Side-chain changes in a minibinder against an XRE-family regulator

The starting design was a 71-residue minibinder with three helices, modelled with its first and third helices resting on a mostly helical surface of the target. That target was a transcriptional regulator from Actinomycetes with an XRE-family helix-turn-helix domain, and the sequence used may be just one domain of it.

Target sequence: MSERAVPVTSEPPPLWREVLGARLRRMRQRRRLTLTETAALAGISPQYLSEVERGRKDPSSEMISAITGALGVDLAQVLDLTARDLRSGHTLHLLPRDPGASVLAMAA

Starting binder sequence: SRERRERIARELEEKRRTFARIHEYLRRKGATPERLARFRRLAEEALERIRSGRASYGAAHGRVMRDWRRG

Modelled complex:
């Protein structure tokens, strides 16, 4: 059986939920939405949303949709940006290339 | 099947309760009666889209919040 590959970096790759949570937090903060307001609009507790943003919870697809709806963003855009963030984490990019993706005309 | 229909019915009821909680939150935060009525209309439209199979529960929720926030 082949040996385990060593990651490109000396750190293990980030979990999907960690990358997603960070992206959701960025989008929320850029929109100047509080944790409490966003959680209320998503129909969940502020504590649960906080844990999702910190990557400590693995939200269902329905919960992700509810959160993105509370943020006023398209789910597909969130998933696309999250995938880009995941790749950037492997290359150690510090900032998303388009943090304003949420500025789709609908959000402004 | 009967199990699938029952699951969909439970999920729809859960979403209705979620919209009720959001409505109460908005009322407590001072939304005007006109704004609350608009929320109720958007929520009913969302529930109908879910019932007819035209939207997932999350997508319908997102549309309500986006439309309500815009005006």
């Amino acid at each position: 059986m082949s040996e385990r590959a060593v990651p490109v970096t000396s750190e293990p790759p980030p979990l999907w939920r960690e990358v997603l949570g960070a992206r959701l937090r960025r989008m929320r903060q850029r929109r100047r939405l509080t944790l409490t307001e966003t959680a209320a609009l998503a129909g969940i507790s502020p504590q649960y949303l906080s844990e999702v943003e910190r990557g400590r919870k693995d939200p269902s697809s329905e919960m992700i949709s509810a959160i993105t709806g509370a943020l006023g963003v398209d789910l597909a855009q969130v998933l696309d940006l999250t995938a880009r963030d995941l790749r950037s984490g492997h290359t150690l990019h510090l900032l998303p290339r388009d943090p304003g993706a949420s500025v789709l005309a609908m959000a402004a | 099947s009967r199990e699938r229909r029952e699951r969909i019915a439970r999920e729809l009821e859960e979403k209705r309760r979620t919209f009720a909680r959001i409505h109460e939150y908005l009322r407590r935060k001072g939304a005007t009666p006109e704004r609350l009525a608009r929320f109720r209309r958007l929520a009913e439209e969302a529930l109908e889209r879910i019932r007819s199979g035209r939207a997932s529960y999350g997508a319908a929720h997102g549309r309500v919040m986006r439309d309500w926030r815009r005006g």

On the binder's first helix, I22 lay against target L41 and Y25 against target A40. On the third helix, H61 hydrogen-bonded to the backbone of target L41 and touched target A42 and A66. Along the same helix, Y57 met target E62, M65 met target L41, R66 met target G72, and R69 hydrogen-bonded to the backbone of target A70.

All structures and binding effects here were predicted by computation, not measured. Each variant was compared with the parent sequence, meaning the best design up to that point.

Y to N at position 25 appeared detrimental to predicted binding. The tyrosine had rested on target A40, whereas the asparagine variant could not be placed reliably on the target. A short, polar amide was probably a poor substitute for a broad ring beside alanine's methyl group.

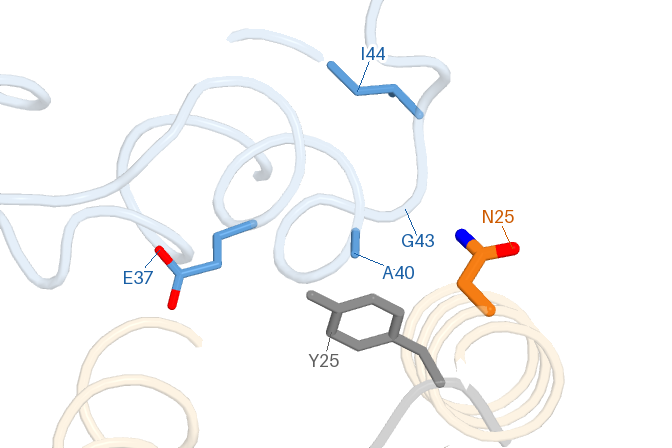
Y to N at position 25, with the old side chain in gray, the new one in orange, and target E37, A40, G43 and I44 in blue. These views use one predicted model apiece and draw its polar contacts as dashes; the discussion ignores those that don't recur across predictions.

In terms of predicted binding, G to R at position 58 made the binder inferior to the parent sequence. This glycine, early in the third helix, had only grazed target S65, and with arginine no dependable complex emerged. Glycine has no side chain, so even a faint contact may mark a place with little spare room.

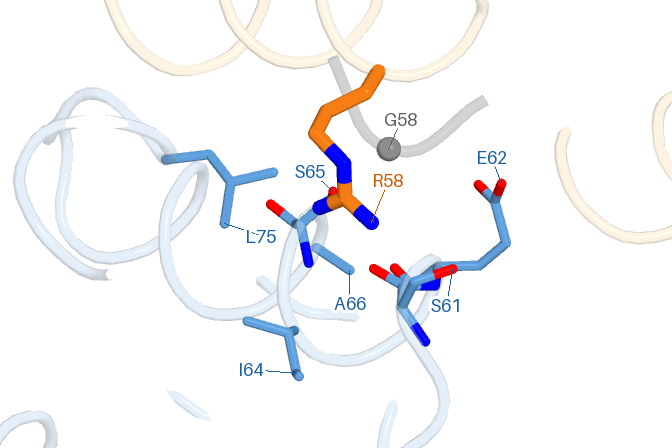
G to R at position 58, overlaid on the parent's pose, with target S61, E62, S65 and A66.

The binder was next altered by G to K at position 58, and its modelled grip loosened. The light touch on target S65 again gave way to an uncertain placement. Both long, positive side chains fared poorly despite the acidic target E62 nearby, suggesting that crowding outweighed any charge attraction.

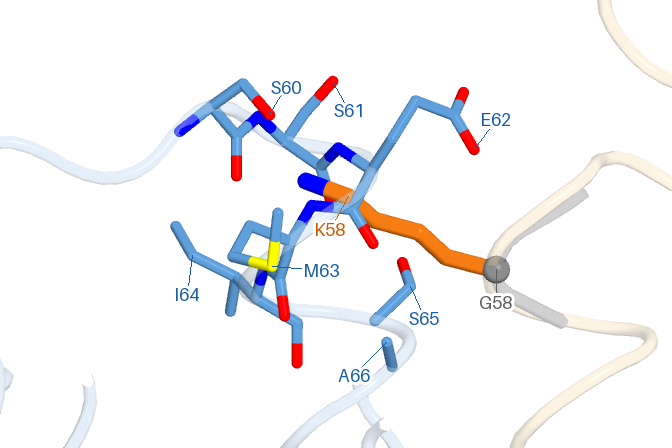
G to K at position 58, overlaid on the parent's pose, with target S60 through A66.

With R to I at position 70, computed recognition of the target was intact. Neither side chain made a lasting contact from this spot at the end of the third helix, which may explain why trading a charge for a hydrocarbon mattered so little. The parent sequence kept its arginine.

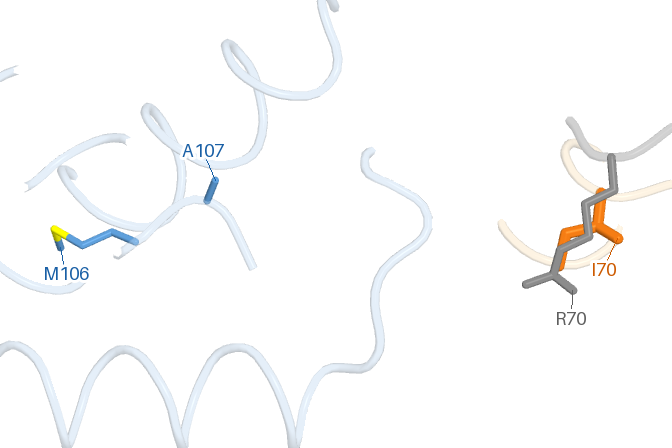
R to I at position 70, with target M106 and A107.

Y to F at position 25 appeared beneficial to predicted binding. Where tyrosine had leaned on target A40, phenylalanine lay against target E37 and L41. Elsewhere, binder K29 gained a salt bridge to target E37, and binder R69 gained contact with target L71. Losing the hydroxyl probably let the ring settle against the nonpolar leucine, a reading consistent with the poorer result for asparagine. This variant became the parent sequence.

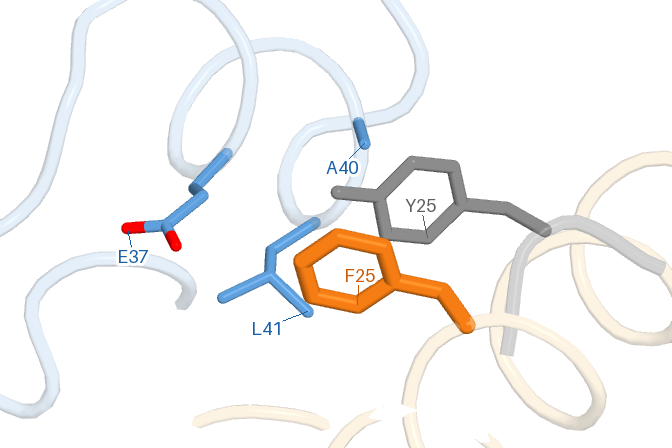
Y to F at position 25, with target E37, A40 and L41.

M to Q at position 65 was predicted to make the binder far inferior to the parent sequence. From the third helix, methionine had nestled against target L41, G69 and A70, while the glutamine variant had no clear binding position. The two side chains are similar in size, so the likely cost was burying a polar amide in a greasy patch.

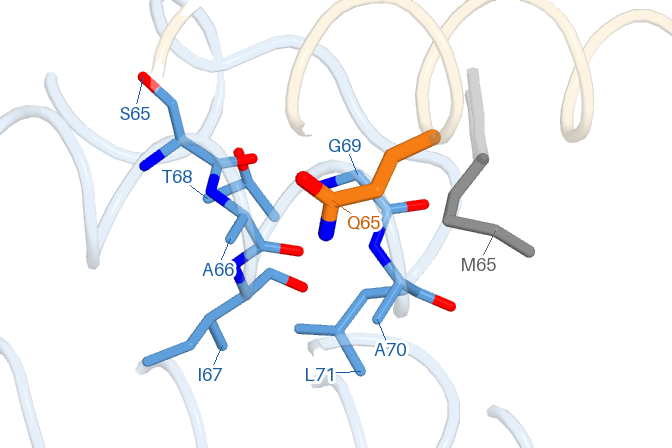
M to Q at position 65, overlaid on the parent's pose, with target S65 through L71.

Changing R to H at position 70 kept the modelled grip about as it was. Histidine formed a hydrogen bond to the backbone of target G72, where arginine had lacked a regular partner. A hydrogen bond at the rim competes with water and may add little. The mutation was not carried forward.

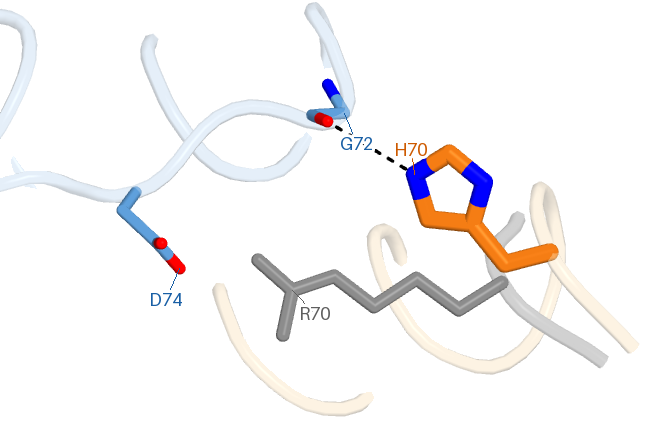
R to H at position 70, with target G72 and D74.

In the variant with T to Q at position 18, predicted recognition was essentially unchanged. Threonine, on the first helix, had just brushed G43 in a target loop. The longer glutamine lay against that glycine and hydrogen-bonded to its backbone, and binder R69 picked up a hydrogen bond to the backbone of target A70. These extra contacts brought no clear advantage, so T18 stayed.

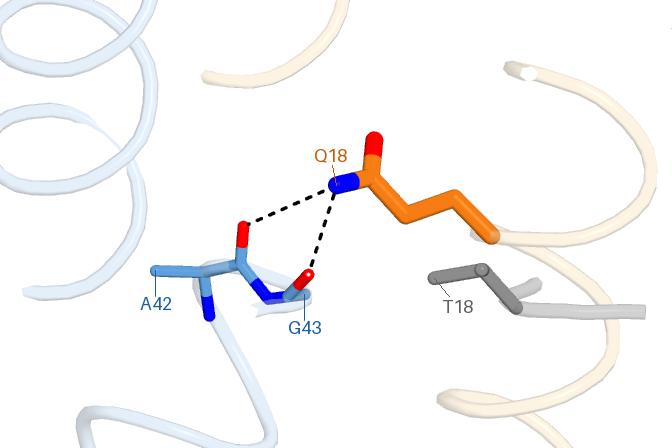
T to Q at position 18, with target A42 and G43.

I to M at position 22 appeared harmful to computed binding. Isoleucine had pressed on target L41 from the first helix, and methionine left the binder's placement in doubt. Both are hydrophobic, so the compact, branched shape of isoleucine probably mattered too.

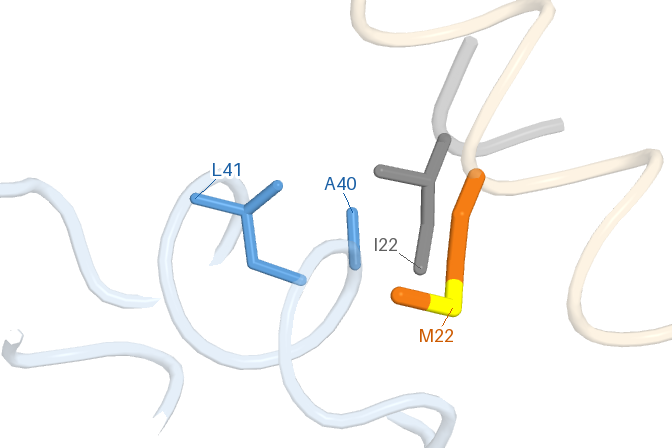
I to M at position 22, with target A40 and L41.

For binding the target, L to K at position 26 was predicted to be far inferior to the parent sequence. This first-helix leucine had made only glancing contact with target L41, yet the lysine variant gave no trustworthy complex. That contact alone did not explain so large a loss. A charge here may have disturbed the binder's own core or the nonpolar patch beside it.

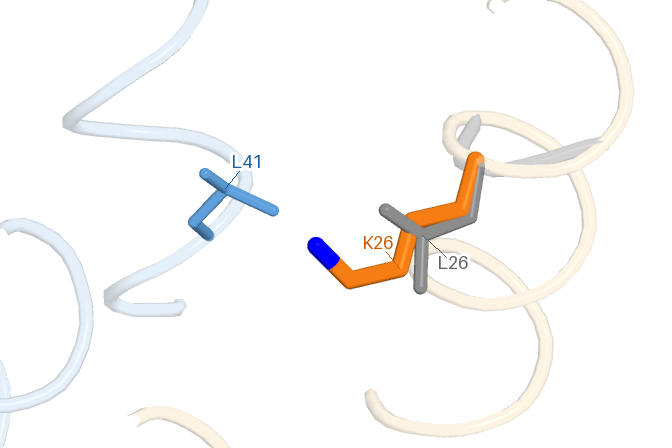
L to K at position 26, overlaid on the parent's pose, with target L41.

The binder was altered by R to E at position 69, which weakened its predicted hold. Arginine, late in the third helix, had lain along target L71 and G72, and no reliable arrangement was found with glutamate. A shorter, acidic side chain presumably offered less of the hydrocarbon surface that suited this area.

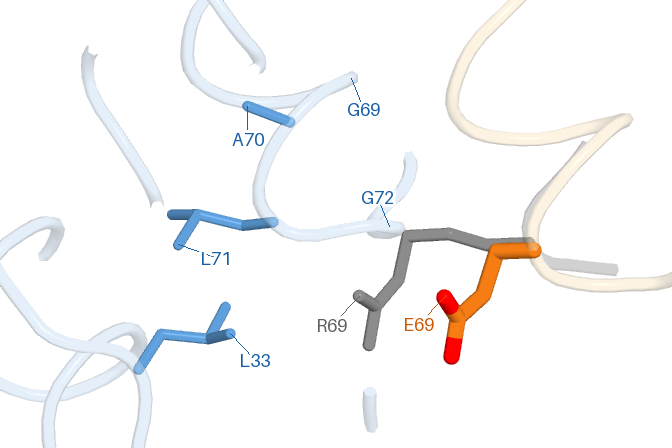
R to E at position 69, with target L33 and G69 through G72.

With R to G at position 66, modelled recognition was poorer. Arginine had reached from the third helix to lie against target D74 and form a salt bridge with it, while the glycine variant had no settled position. Glycine cannot make that bridge, and its flexibility may also have weakened the helix.

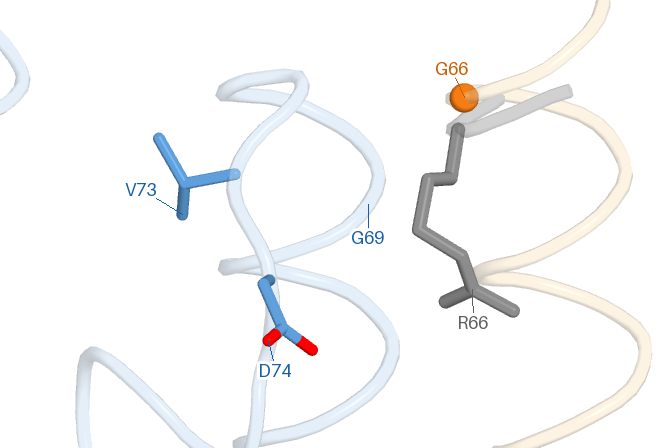
R to G at position 66, with target G69, V73 and D74.

A to T at position 59 appeared inconsequential for predicted binding. Both residues only skimmed target E62 and S65 from the third helix, although the variant added a hydrogen bond between binder R69 and the backbone of target A70. There seemed to be room for a slightly larger side chain but no reward for it, and alanine was retained.

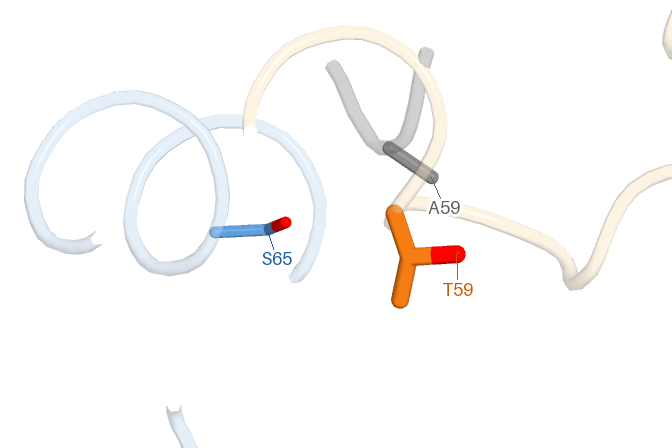
A to T at position 59, with target S65.

In terms of expected binding, F to K at position 25 left the binder behind the parent sequence. The ring had covered target E37 and L41, whereas lysine yielded no convincing complex. Although lysine could in principle pair with that glutamate, the variants at this position together pointed to a preference for a nonpolar ring.

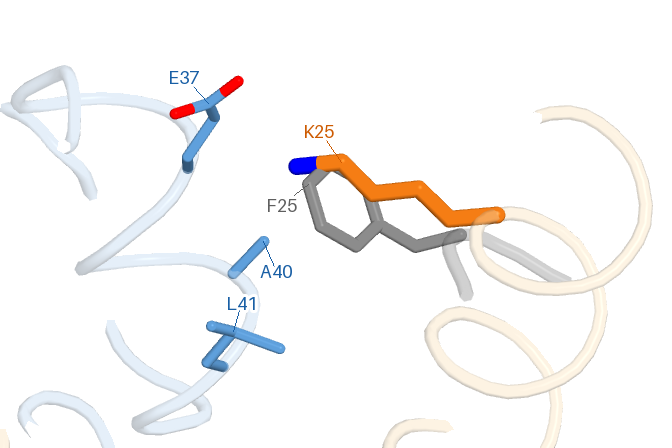
F to K at position 25, overlaid on the parent's pose, with target E37, A40 and L41.

Mutating R to E at position 66 loosened the computed grip. The arginine that had paired with target D74 became a like charge, and the binder's placement grew uncertain. Repulsion may have contributed, but since glycine also did worse, the simplest explanation was the missing salt bridge.

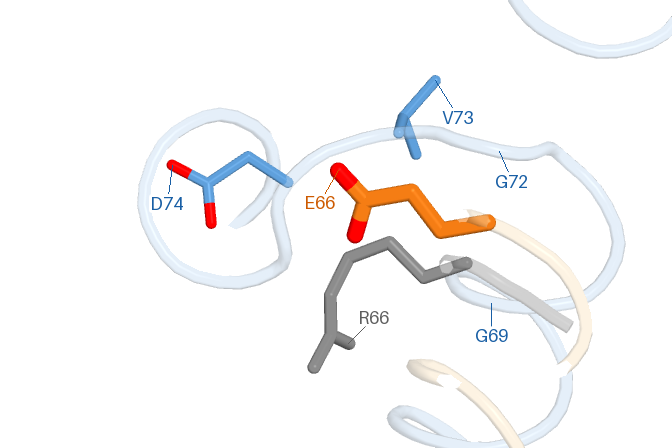
R to E at position 66, with target G69, G72, V73 and D74.

In the variant with R to L at position 69, predicted recognition was far better. Arginine had contacted target L71 and G72, while leucine met M106 near the target's C-terminus. Taken with the glutamate result, this suggested that the site suited a compact hydrophobic group better than either charge. L69 joined F25 in the parent sequence.

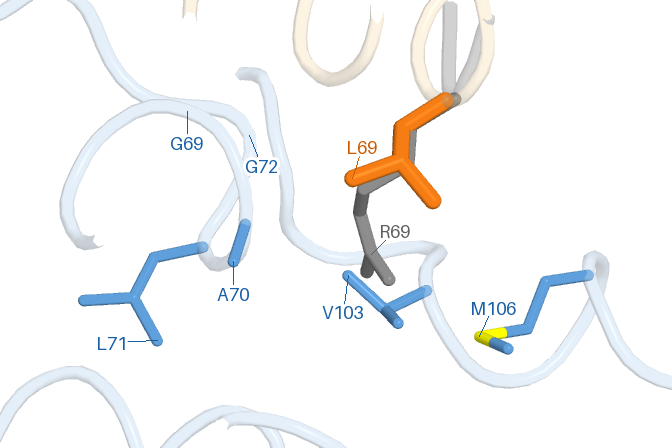
R to L at position 69, with the earlier binder overlaid on the variant's pose, and target L71, G72, V103 and M106.

R to A at position 28 appeared favorable for predicted binding. Neither residue held a steady target contact from this first-helix position, but the interface shifted elsewhere. Binder F25 and L69 both gained contact with target L104, and binder R35 hydrogen-bonded to the backbone of target A107, while binder M65 lost touch with target A70. The benefit was presumably indirect, perhaps because alanine favors a helix or left more room for the target's C-terminal segment. The mutation was kept.

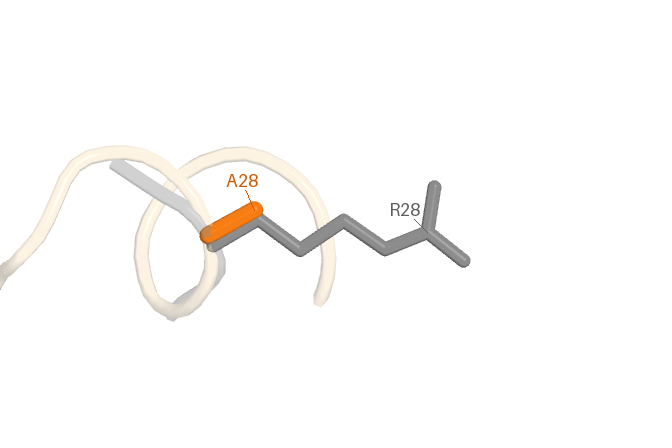
R to A at position 28, with no target residue close enough to be drawn.

The best design overall combined Y to F at position 25, R to A at position 28 and R to L at position 69. It was predicted to bind far better than the starting design, and its interface was modelled with confidence.

Final binder sequence: SRERRERIARELEEKRRTFARIHEFLRAKGATPERLARFRRLAEEALERIRSGRASYGAAHGRVMRDWLRG

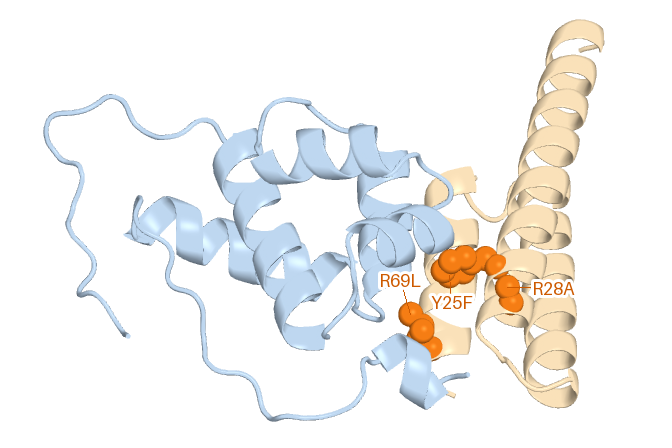
The whole final complex, with the target in pale blue, the binder in pale orange, and binder F25, A28 and L69 as orange spheres.

Above all, the predictions favored a nonpolar cluster around target L41, built from a branched I22, an aromatic F25 without a hydroxyl, and M65, with binder L26 alongside. They also favored leucine at binder position 69, which in the final model touched target A70 and G72 and shared target L104 with binder F25. Just off the interface, alanine was preferred to arginine at binder position 28.

Polar contacts framed that cluster. Binder position 66 did best with a positive arginine facing target D74, and position 58 with glycine, whose backbone hydrogen-bonded to target E62 in the final model. Binder H61 bonded to the backbone of target L41 and binder K29 paired with target E37, though neither was tested by mutation. Binder positions 18, 59 and 70 tolerated the substitutions tried. By these predictions, the things to avoid were polar or charged side chains at positions 25, 26 and 65, methionine at 22, a charge at 69, long positive side chains at 58, and removing or reversing the charge at 66.